The target is 26S proteasome non-ATPase regulatory subunit 1 from Neoptera, or possibly one domain of it.

Target sequence: MLHEDKNFPENKLAGMVASKVFYHLGSFEDALTYALGAGDLFDVNARNEYTETIIAKCIDYYIAQRIAFIETPKEAKPVDARLEEIVNRMIQRCLDDGQYRQALGIALETRRMDILRHLL

Starting minibinder sequence: NAEAERVIKSFFDELTDLFGDKLAGSFSMLNRIAVERGLGNAKAFSLLFDALSEELEELGEFKSDEQKARMKDIYEEKLAELEAVDAAN

Here is the predicted structure of the unmutated complex.
Amino acid sequence: MLHEDKNFPENKLAGMVASKVFYHLGSFEDALTYALGAGDLFDVNARNEYTETIIAKCIDYYIAQRIAFIETPKEAKPVDARLEEIVNRMIQRCLDDGQYRQALGIALETRRMDILRHLL
Amino acid sequence: NAEAERVIKSFFDELTDLFGDKLAGSFSMLNRIAVERGLGNAKAFSLLFDALSEELEELGEFKSDEQKARMKDIYEEKLAELEAVDAAN
């Protein structure tokens, strides 16, 4: 379960440190949770195994939340804006790298019609 | 363990002299990680140090090689103390 309580670290650095510790323990859900608290200290352009693992988990969770929100909008929890922010940065990374197929694939999986219209 | 907690707190207190309050919250995260994963104090501390050192390096927060070396010296001293605590338990 993603971390949403008020005891979340106030320091973005503490969030990144905790995220990396949980990543090395193989707890990728906790690793994502703390990375979400790190804001822009979590750098989608770092291009290391840690970063790519977190991005992959982020996209998986975001896809699930987007589908739930679209299919049952009155019952689904709002999509977590922190997940969406990372997905937006990842799509921009793909575009900056010329990886247009990957950007399109992410937009399709996440049901982001606004991004699809922009790309097409 | 109160002995382990005092050792870990002293590590962060000494690091406050080096980095200010940038490390706030990291102490409470160590306790949570140790409890949640059933790790010995030294193992949890080593994982935290590795992550912290790596992140500070990536952010360019080490002001000098001397500061980096001092952090490592403090860490090694506290790690040895924690290993002794773990062995006693």

None of these binders was made or tested, so every structure and outcome here is a prediction.

Trial 1 made the replacement Leu52→Met in the binder's third helix; relative to the starting design, predicted binding deteriorated. Both side chains rested against the target's Val17, so the contacts alone don't explain the drop. A branched leucine may fit this spot better than a longer, more flexible methionine. The starting design was kept.

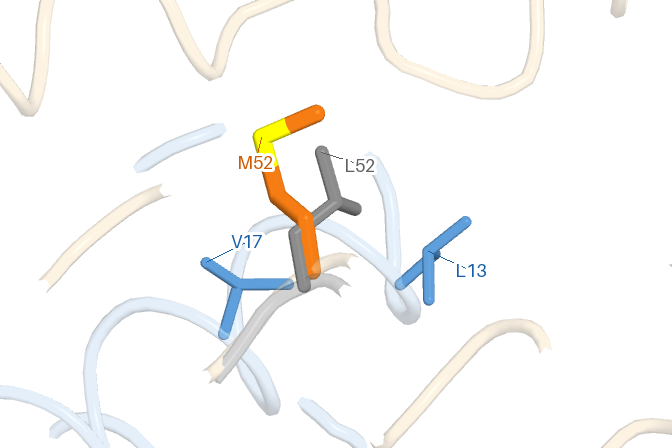
Leu52→Met beside the target's Leu13 and Val17, with the old side chain in gray, the new one in orange and target residues in blue. Dashes in these pictures mark polar contacts in a single prediction; the text goes by what most predictions agree on, which may be fewer bonds.

With Asp21→Gln in the binder's second helix, trial 2 left the modelled complex about as stable as before. The aspartate had only grazed the target's Asn11, while the longer, neutral glutamine reached the target's Phe8. Elsewhere, the binder's Met29 lost touch with the target's Tyr34, which may have offset any gain. The replacement was not kept.

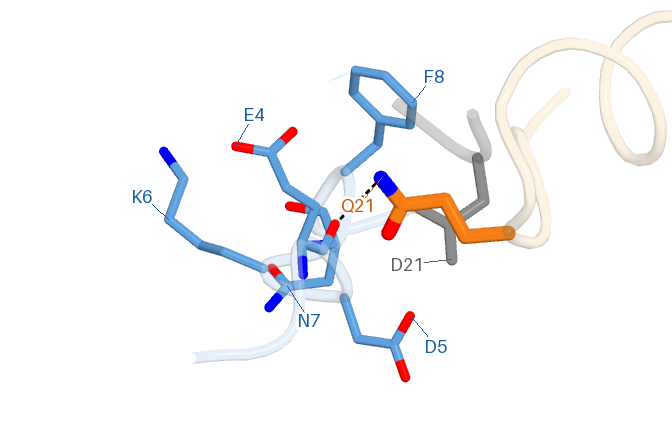
Asp21→Gln with the target's stretch from Glu4 to Phe8.

In trial 3, the sequence containing Met29→Ser and Ser53→Phe was predicted to bind about as tightly as the starting design. In the second helix, methionine had lain against the target's Pro9, Ala18 and Tyr34, whereas serine found no lasting partner. Position 53, in the third helix, had none before or after. The binder's Arg37 also left the target's Leu25. Neither replacement was kept, though giving up all that packing had cost the pair surprisingly little.

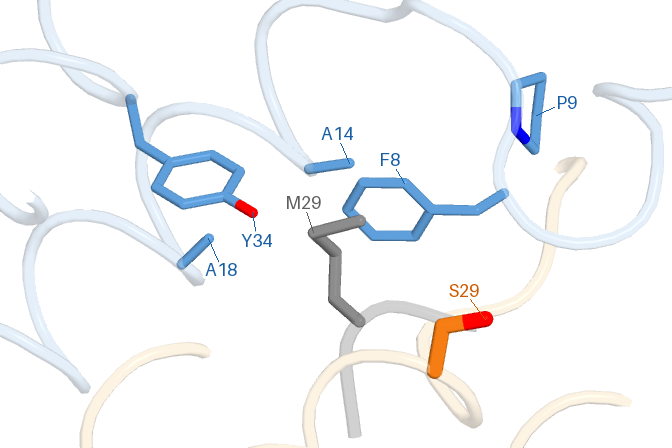
Met29→Ser with the target's Phe8, Pro9, Ala14, Ala18 and Tyr34.

The thing to know about trial 4, Met29→Leu with Glu55→Leu, is that it left the predicted interaction about where it was. Of methionine's partners on the target, Leu29 retained only Ala18. In the third helix, Leu55 still covered the target's Leu13 and Met16, but traded glutamate's salt bridge with the target's Lys20 for nonpolar contact. The binder's Leu23 gained a contact, while its Leu39, Leu47 and Ala51 each lost some packing. The starting design stayed in place.

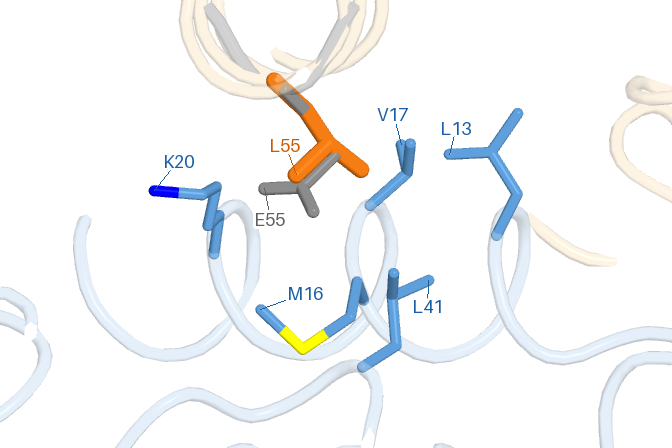
Glu55→Leu with the target's Leu13, Met16, Val17, Lys20 and Leu41.

Trial 5 combined Phe45→Leu and Glu58→Asn, both in the third helix; relative to the starting design, predicted binding improved. Position 45 made no consistent target contact in either form, and Asn58 merely brushed the target's Lys20, where glutamate had formed a salt bridge.

The gains appeared in the second helix, where the binder's Ser26 and Leu30 met the target's Val17 and Val21, respectively. An unfavorable approach between the binder's Glu36 and the target's Asp30, both negative, also disappeared. So did the hydrogen bond from the binder's Arg32 to the target's Tyr34, and the contact of the binder's Arg37 with the target's Leu25. The helices may have settled more comfortably, though neither replacement can be credited alone. Both were carried forward in the new best design so far.

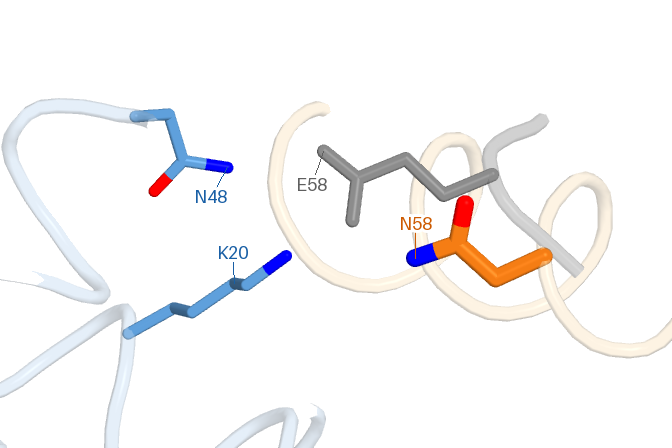
Glu58→Asn with the target's Lys20 and Asn48.

After trial 6 introduced Leu52→Val and Glu54→Asn in the third helix, the modelled complex held about as well as the best design so far. Leu52 had been touching the target's Leu13 and Val17, and the shorter valine reached only Val17. Asn54 replaced a salt bridge to the target's Lys20 with a hydrogen bond. Each replacement preserved part of the old interaction, which may be why the pair was tolerated. Neither was kept.

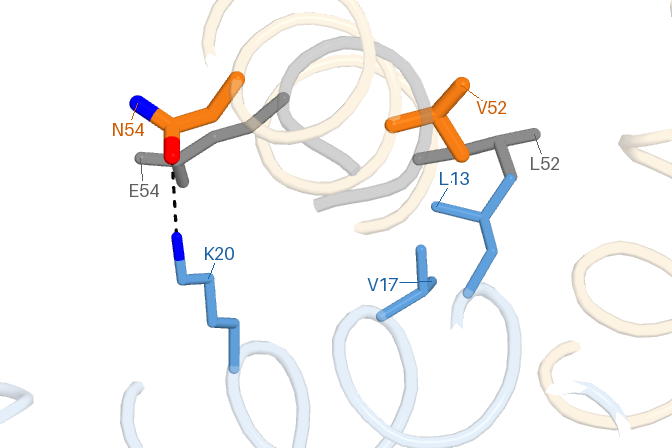
Leu52→Val and Glu54→Asn with the target's Leu13, Val17 and Lys20.

In trial 7, the sequence containing Met29→Leu alone was predicted to bind more loosely than the best design so far. Leucine retained methionine's contacts with the target's Ala18 and Tyr34 and added Phe8 and Ala14, while the binder's Arg32 regained its hydrogen bond to Tyr34. However, the binder's Ser26 and Leu30 came away from the target's Val17 and Val21. Leucine may have propped the second helix off those valines, contacts that trial 4's parent design had lacked anyway. It was dropped.

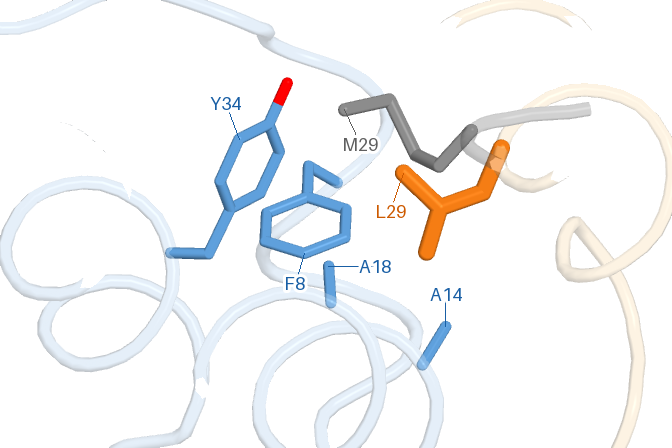
Met29→Leu with the target's Phe8, Ala14, Ala18 and Tyr34.

Trial 8's replacement, Leu59→Asp in the third helix, made little difference to the predicted interaction. Leucine had leaned on Leu41 in a target loop, while aspartate only skimmed that residue and the target's Leu13. The binder's Met29 picked up the target's Pro9, and its Leu30 let go of the target's Val21. That a charge was tolerated suggests position 59 lies at the rim of the interface. Leucine stayed.

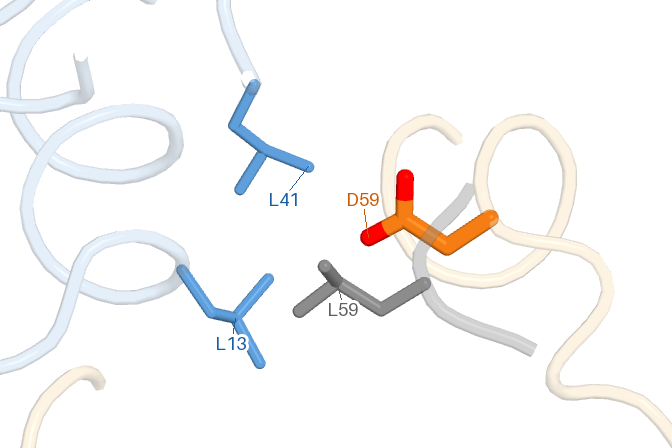
Leu59→Asp with the target's Leu13 and Leu41.

Trial 9 was Leu47→Met, also in the third helix; against the best design so far, predicted binding was essentially unchanged. Methionine covered the same target patch as leucine, formed by Val21, His24 and Leu25. This largely nonpolar surface seems to accept either side chain, and the replacement was not adopted.

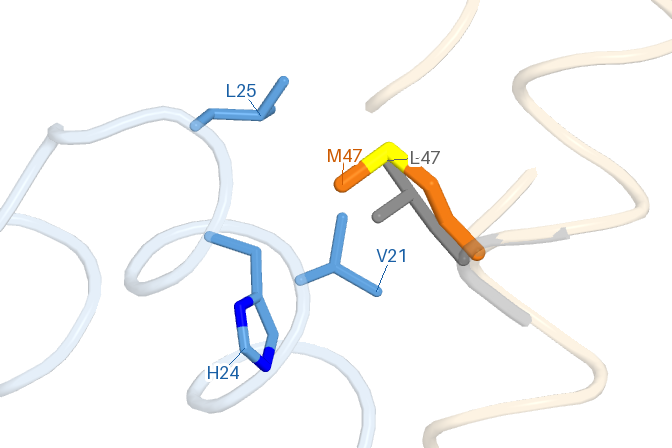
Leu47→Met with the target's Val21, His24 and Leu25.

Owing to Met29→Ser, made on its own in trial 10, the modelled complex strengthened. Serine gave up methionine's packing against the target's Ala18 and Tyr34 and formed a hydrogen bond with the target's Asn11. The binder also shifted on the target. Its Ser26 moved from the target's Val17 to Leu13, its Leu30 moved from the target's Val21 to Ala14 and Val17, and its Ile33 left Val21.

A small polar side chain probably let the second helix sit in a better position. The same replacement had brought no gain in trial 3, where it came with Ser53→Phe and without trial 5's replacements, so its value appears to depend on the surrounding sequence. Ser29 joined Leu45 and Asn58 in the best design so far.

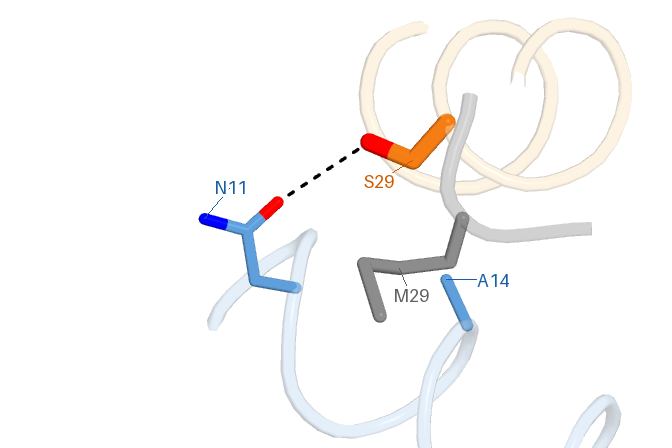
Met29→Ser with the target's Asn11 and Ala14, showing the old binder laid onto the new pose.

In trial 11, the sequence containing Glu55→Leu was expected to bind about as tightly as the best design so far. Glutamate had lain along the target's Leu13, Met16 and Val17 while forming a salt bridge with its Lys20. Leucine retained only Leu13 and Met16. Its greater hydrophobicity may have compensated for the lost charge pair, and as in trial 4 that salt bridge seemed dispensable. Glutamate was retained.

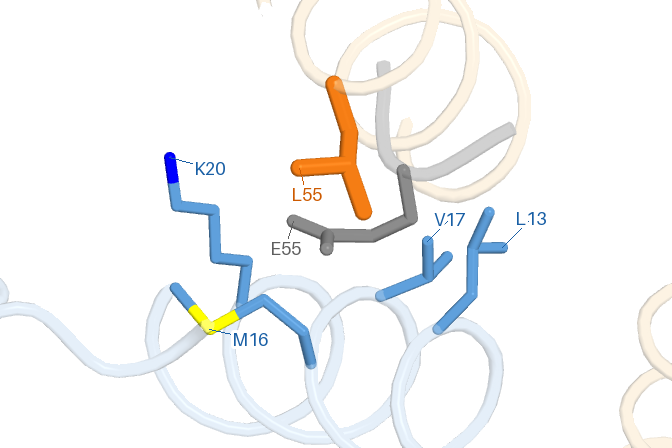
Glu55→Leu with the target's Leu13, Met16, Val17 and Lys20.

What mattered about trial 12, Leu52→Arg with Leu59→Ile, was that it greatly weakened the predicted interaction. Arginine still touched the target's Val17, and isoleucine sat more firmly against the target's Leu41 than leucine had. But the binder moved, and its Ser26 and Leu30 lost their hold on the target's Leu13, Ala14 and Val17. New contacts from the binder's Ile33 and Arg37 to the target's Phe22 and Leu25 did not make up for it. A long, charged side chain against a nonpolar surface is the likelier cause, although arginine was never tried alone. Both replacements were discarded.

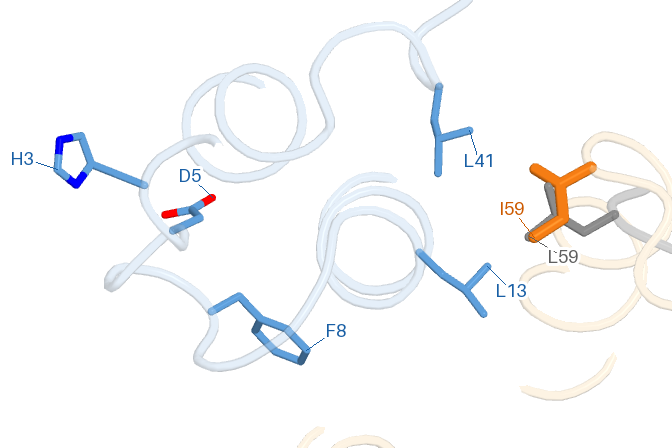
Leu59→Ile with the target's His3, Asp5, Phe8, Leu13 and Leu41.

Trial 13 was Lys43→Arg in the third helix; relative to the best design so far, predicted binding held steady. Lysine had rested against the target's Leu25, whereas arginine made only glancing contact with that residue and its neighbor His24. The charge was conserved and the lost packing was probably minor. Lysine stayed.

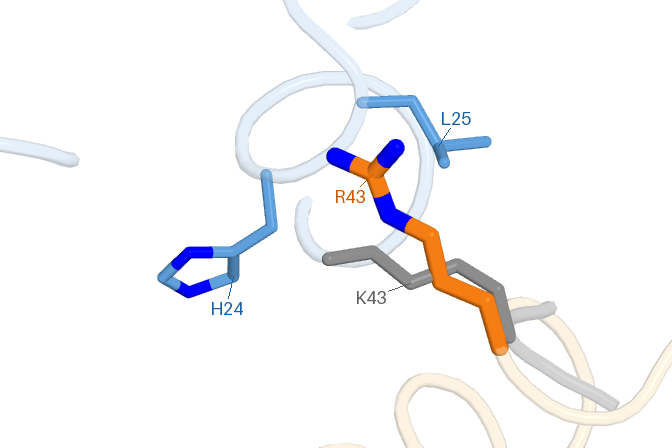
Lys43→Arg with the target's His24 and Leu25.

With Leu47→Ile and Leu56→Tyr in trial 14, the modelled complex weakened. Isoleucine met the same target residues as leucine, Val21, His24 and Leu25. Further along the third helix, tyrosine pressed against the target's Leu13, which Leu56 had hardly reached. Meanwhile, the binder's Ser26, Ile33 and Lys43 lost contact with the target's Leu13, Ala18 and Leu25, respectively. The bulky ring may have crowded the interface, or isoleucine's branching near the backbone may have altered the fit. The trial cannot separate the two, and neither was kept.

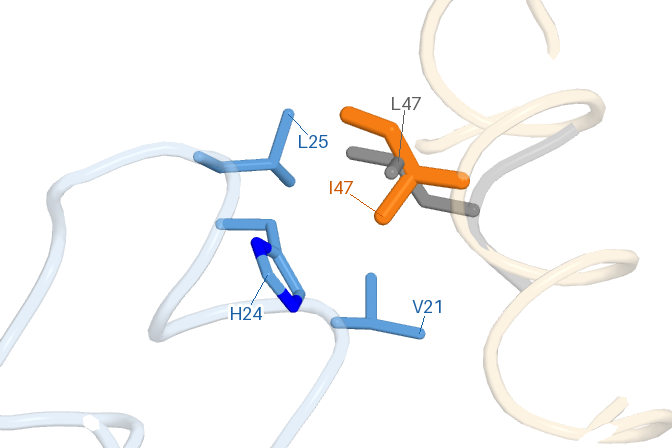
Leu47→Ile with the target's Val21, His24 and Leu25.

In trial 15, the sequence containing Arg37→Leu and Leu59→Tyr was predicted to bind less tightly than the best design so far. From the second helix, Arg37 had lain against the target's Phe22, formed a salt bridge with its Asp30 and hydrogen-bonded to its Tyr34. Leucine touched both rings but could make neither polar interaction. Tyr59 improved on leucine's faint contacts with the target's Leu13 and Leu41 and added a hydrogen bond to the Leu41 backbone. Losing arginine's polar interactions plausibly outweighed this, though the replacements were only tried together. Both were set aside.

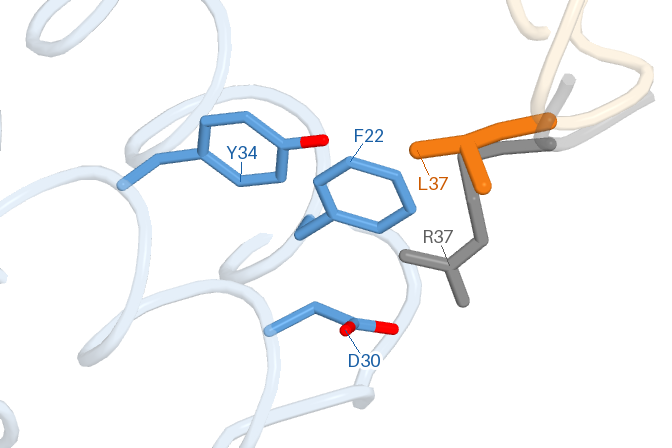
Arg37→Leu with the target's Phe22, Asp30 and Tyr34.

Trial 16's replacement, Leu52→Ile, left the predicted interaction much as it was. Isoleucine stayed against the target's Val17, though the binder's Ala51 slipped off the target's Lys20. Together with the valine in trial 6, this suggests that compact, branched, nonpolar side chains suit position 52. Leucine remained.

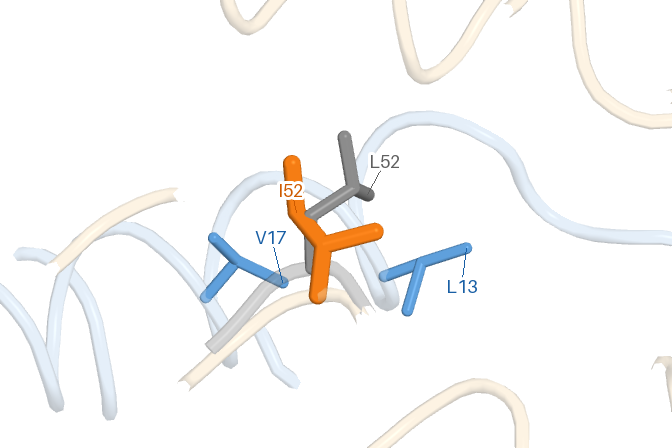
Leu52→Ile with the target's Leu13 and Val17.

Trial 17 paired Ser26→Asp with Ala51→Arg; relative to the best design so far, predicted binding deteriorated sharply. In the second helix, Ser26 had nestled against the target's Glu10 and Leu13 and hydrogen-bonded to the Glu10 backbone. Aspartate held no contact at all. In the third helix, Ala51 had fitted against the target's Val17 and Lys20, while arginine lay against Lys20 and Val21.

The binder changed position, gaining contacts through its Phe27 and Leu30 but losing packing through its Ile33 and Leu39. Each replacement put a larger, charged side chain near a like charge on the target, aspartate by Glu10 and arginine by Lys20, so either or both could be responsible. Neither was kept.

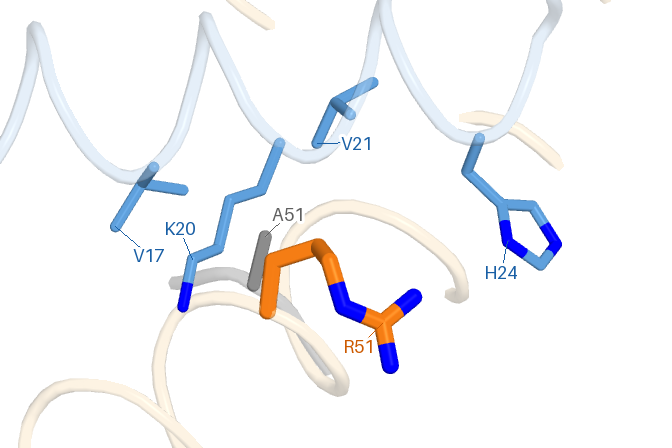
Ala51→Arg with the target's Val17, Lys20, Val21 and His24.

The best design overall came from trial 10 and carried Met29→Ser, Phe45→Leu and Glu58→Asn. It was predicted to bind far better than the starting design, with a confidently modelled interface.

Final sequence: NAEAERVIKSFFDELTDLFGDKLAGSFSSLNRIAVERGLGNAKALSLLFDALSEELENLGEFKSDEQKARMKDIYEEKLAELEAVDAAN

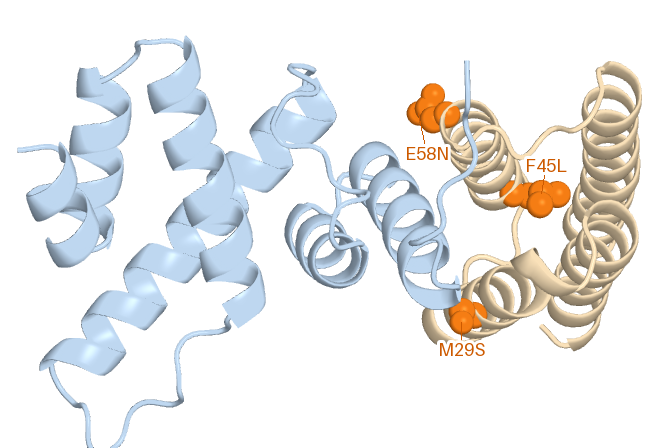
The whole final complex, with the target in pale blue, the binder in pale orange and the side chains that differ from the start as orange spheres.

For this target, the predictions favor a binder that covers the nonpolar surface formed by Leu13, Ala14, Val17, Ala18, Val21, Phe22 and Leu25. The binder's Leu30, Ile33, Leu39, Leu47, Leu48, Ala51 and Leu52 did most of that work. Position 52 did best with a branched aliphatic side chain, position 47 accepted leucine or methionine, and position 51 probably needs to stay small.

Around that surface, the models favor small polar residues at binder positions 26 and 29, where serines hydrogen-bonded to the target's Glu10 backbone and Asn11. They also favor arginine at 37, facing the target's Asp30 and Tyr34, and the pairing of Leu45 with Asn58. The binder's Glu54 and Glu55 formed salt bridges with the target's Lys20, but each could be exchanged with little predicted cost.

The predictions argue against methionine at binder position 52 and leucine at 29. With less certainty, since these came in pairs, they also discourage arginine at 51 or 52, aspartate at 26 and tyrosine at 56. Extra contacts at a replaced residue were a poor guide on their own, because they often came with lost packing elsewhere along the binder's helices.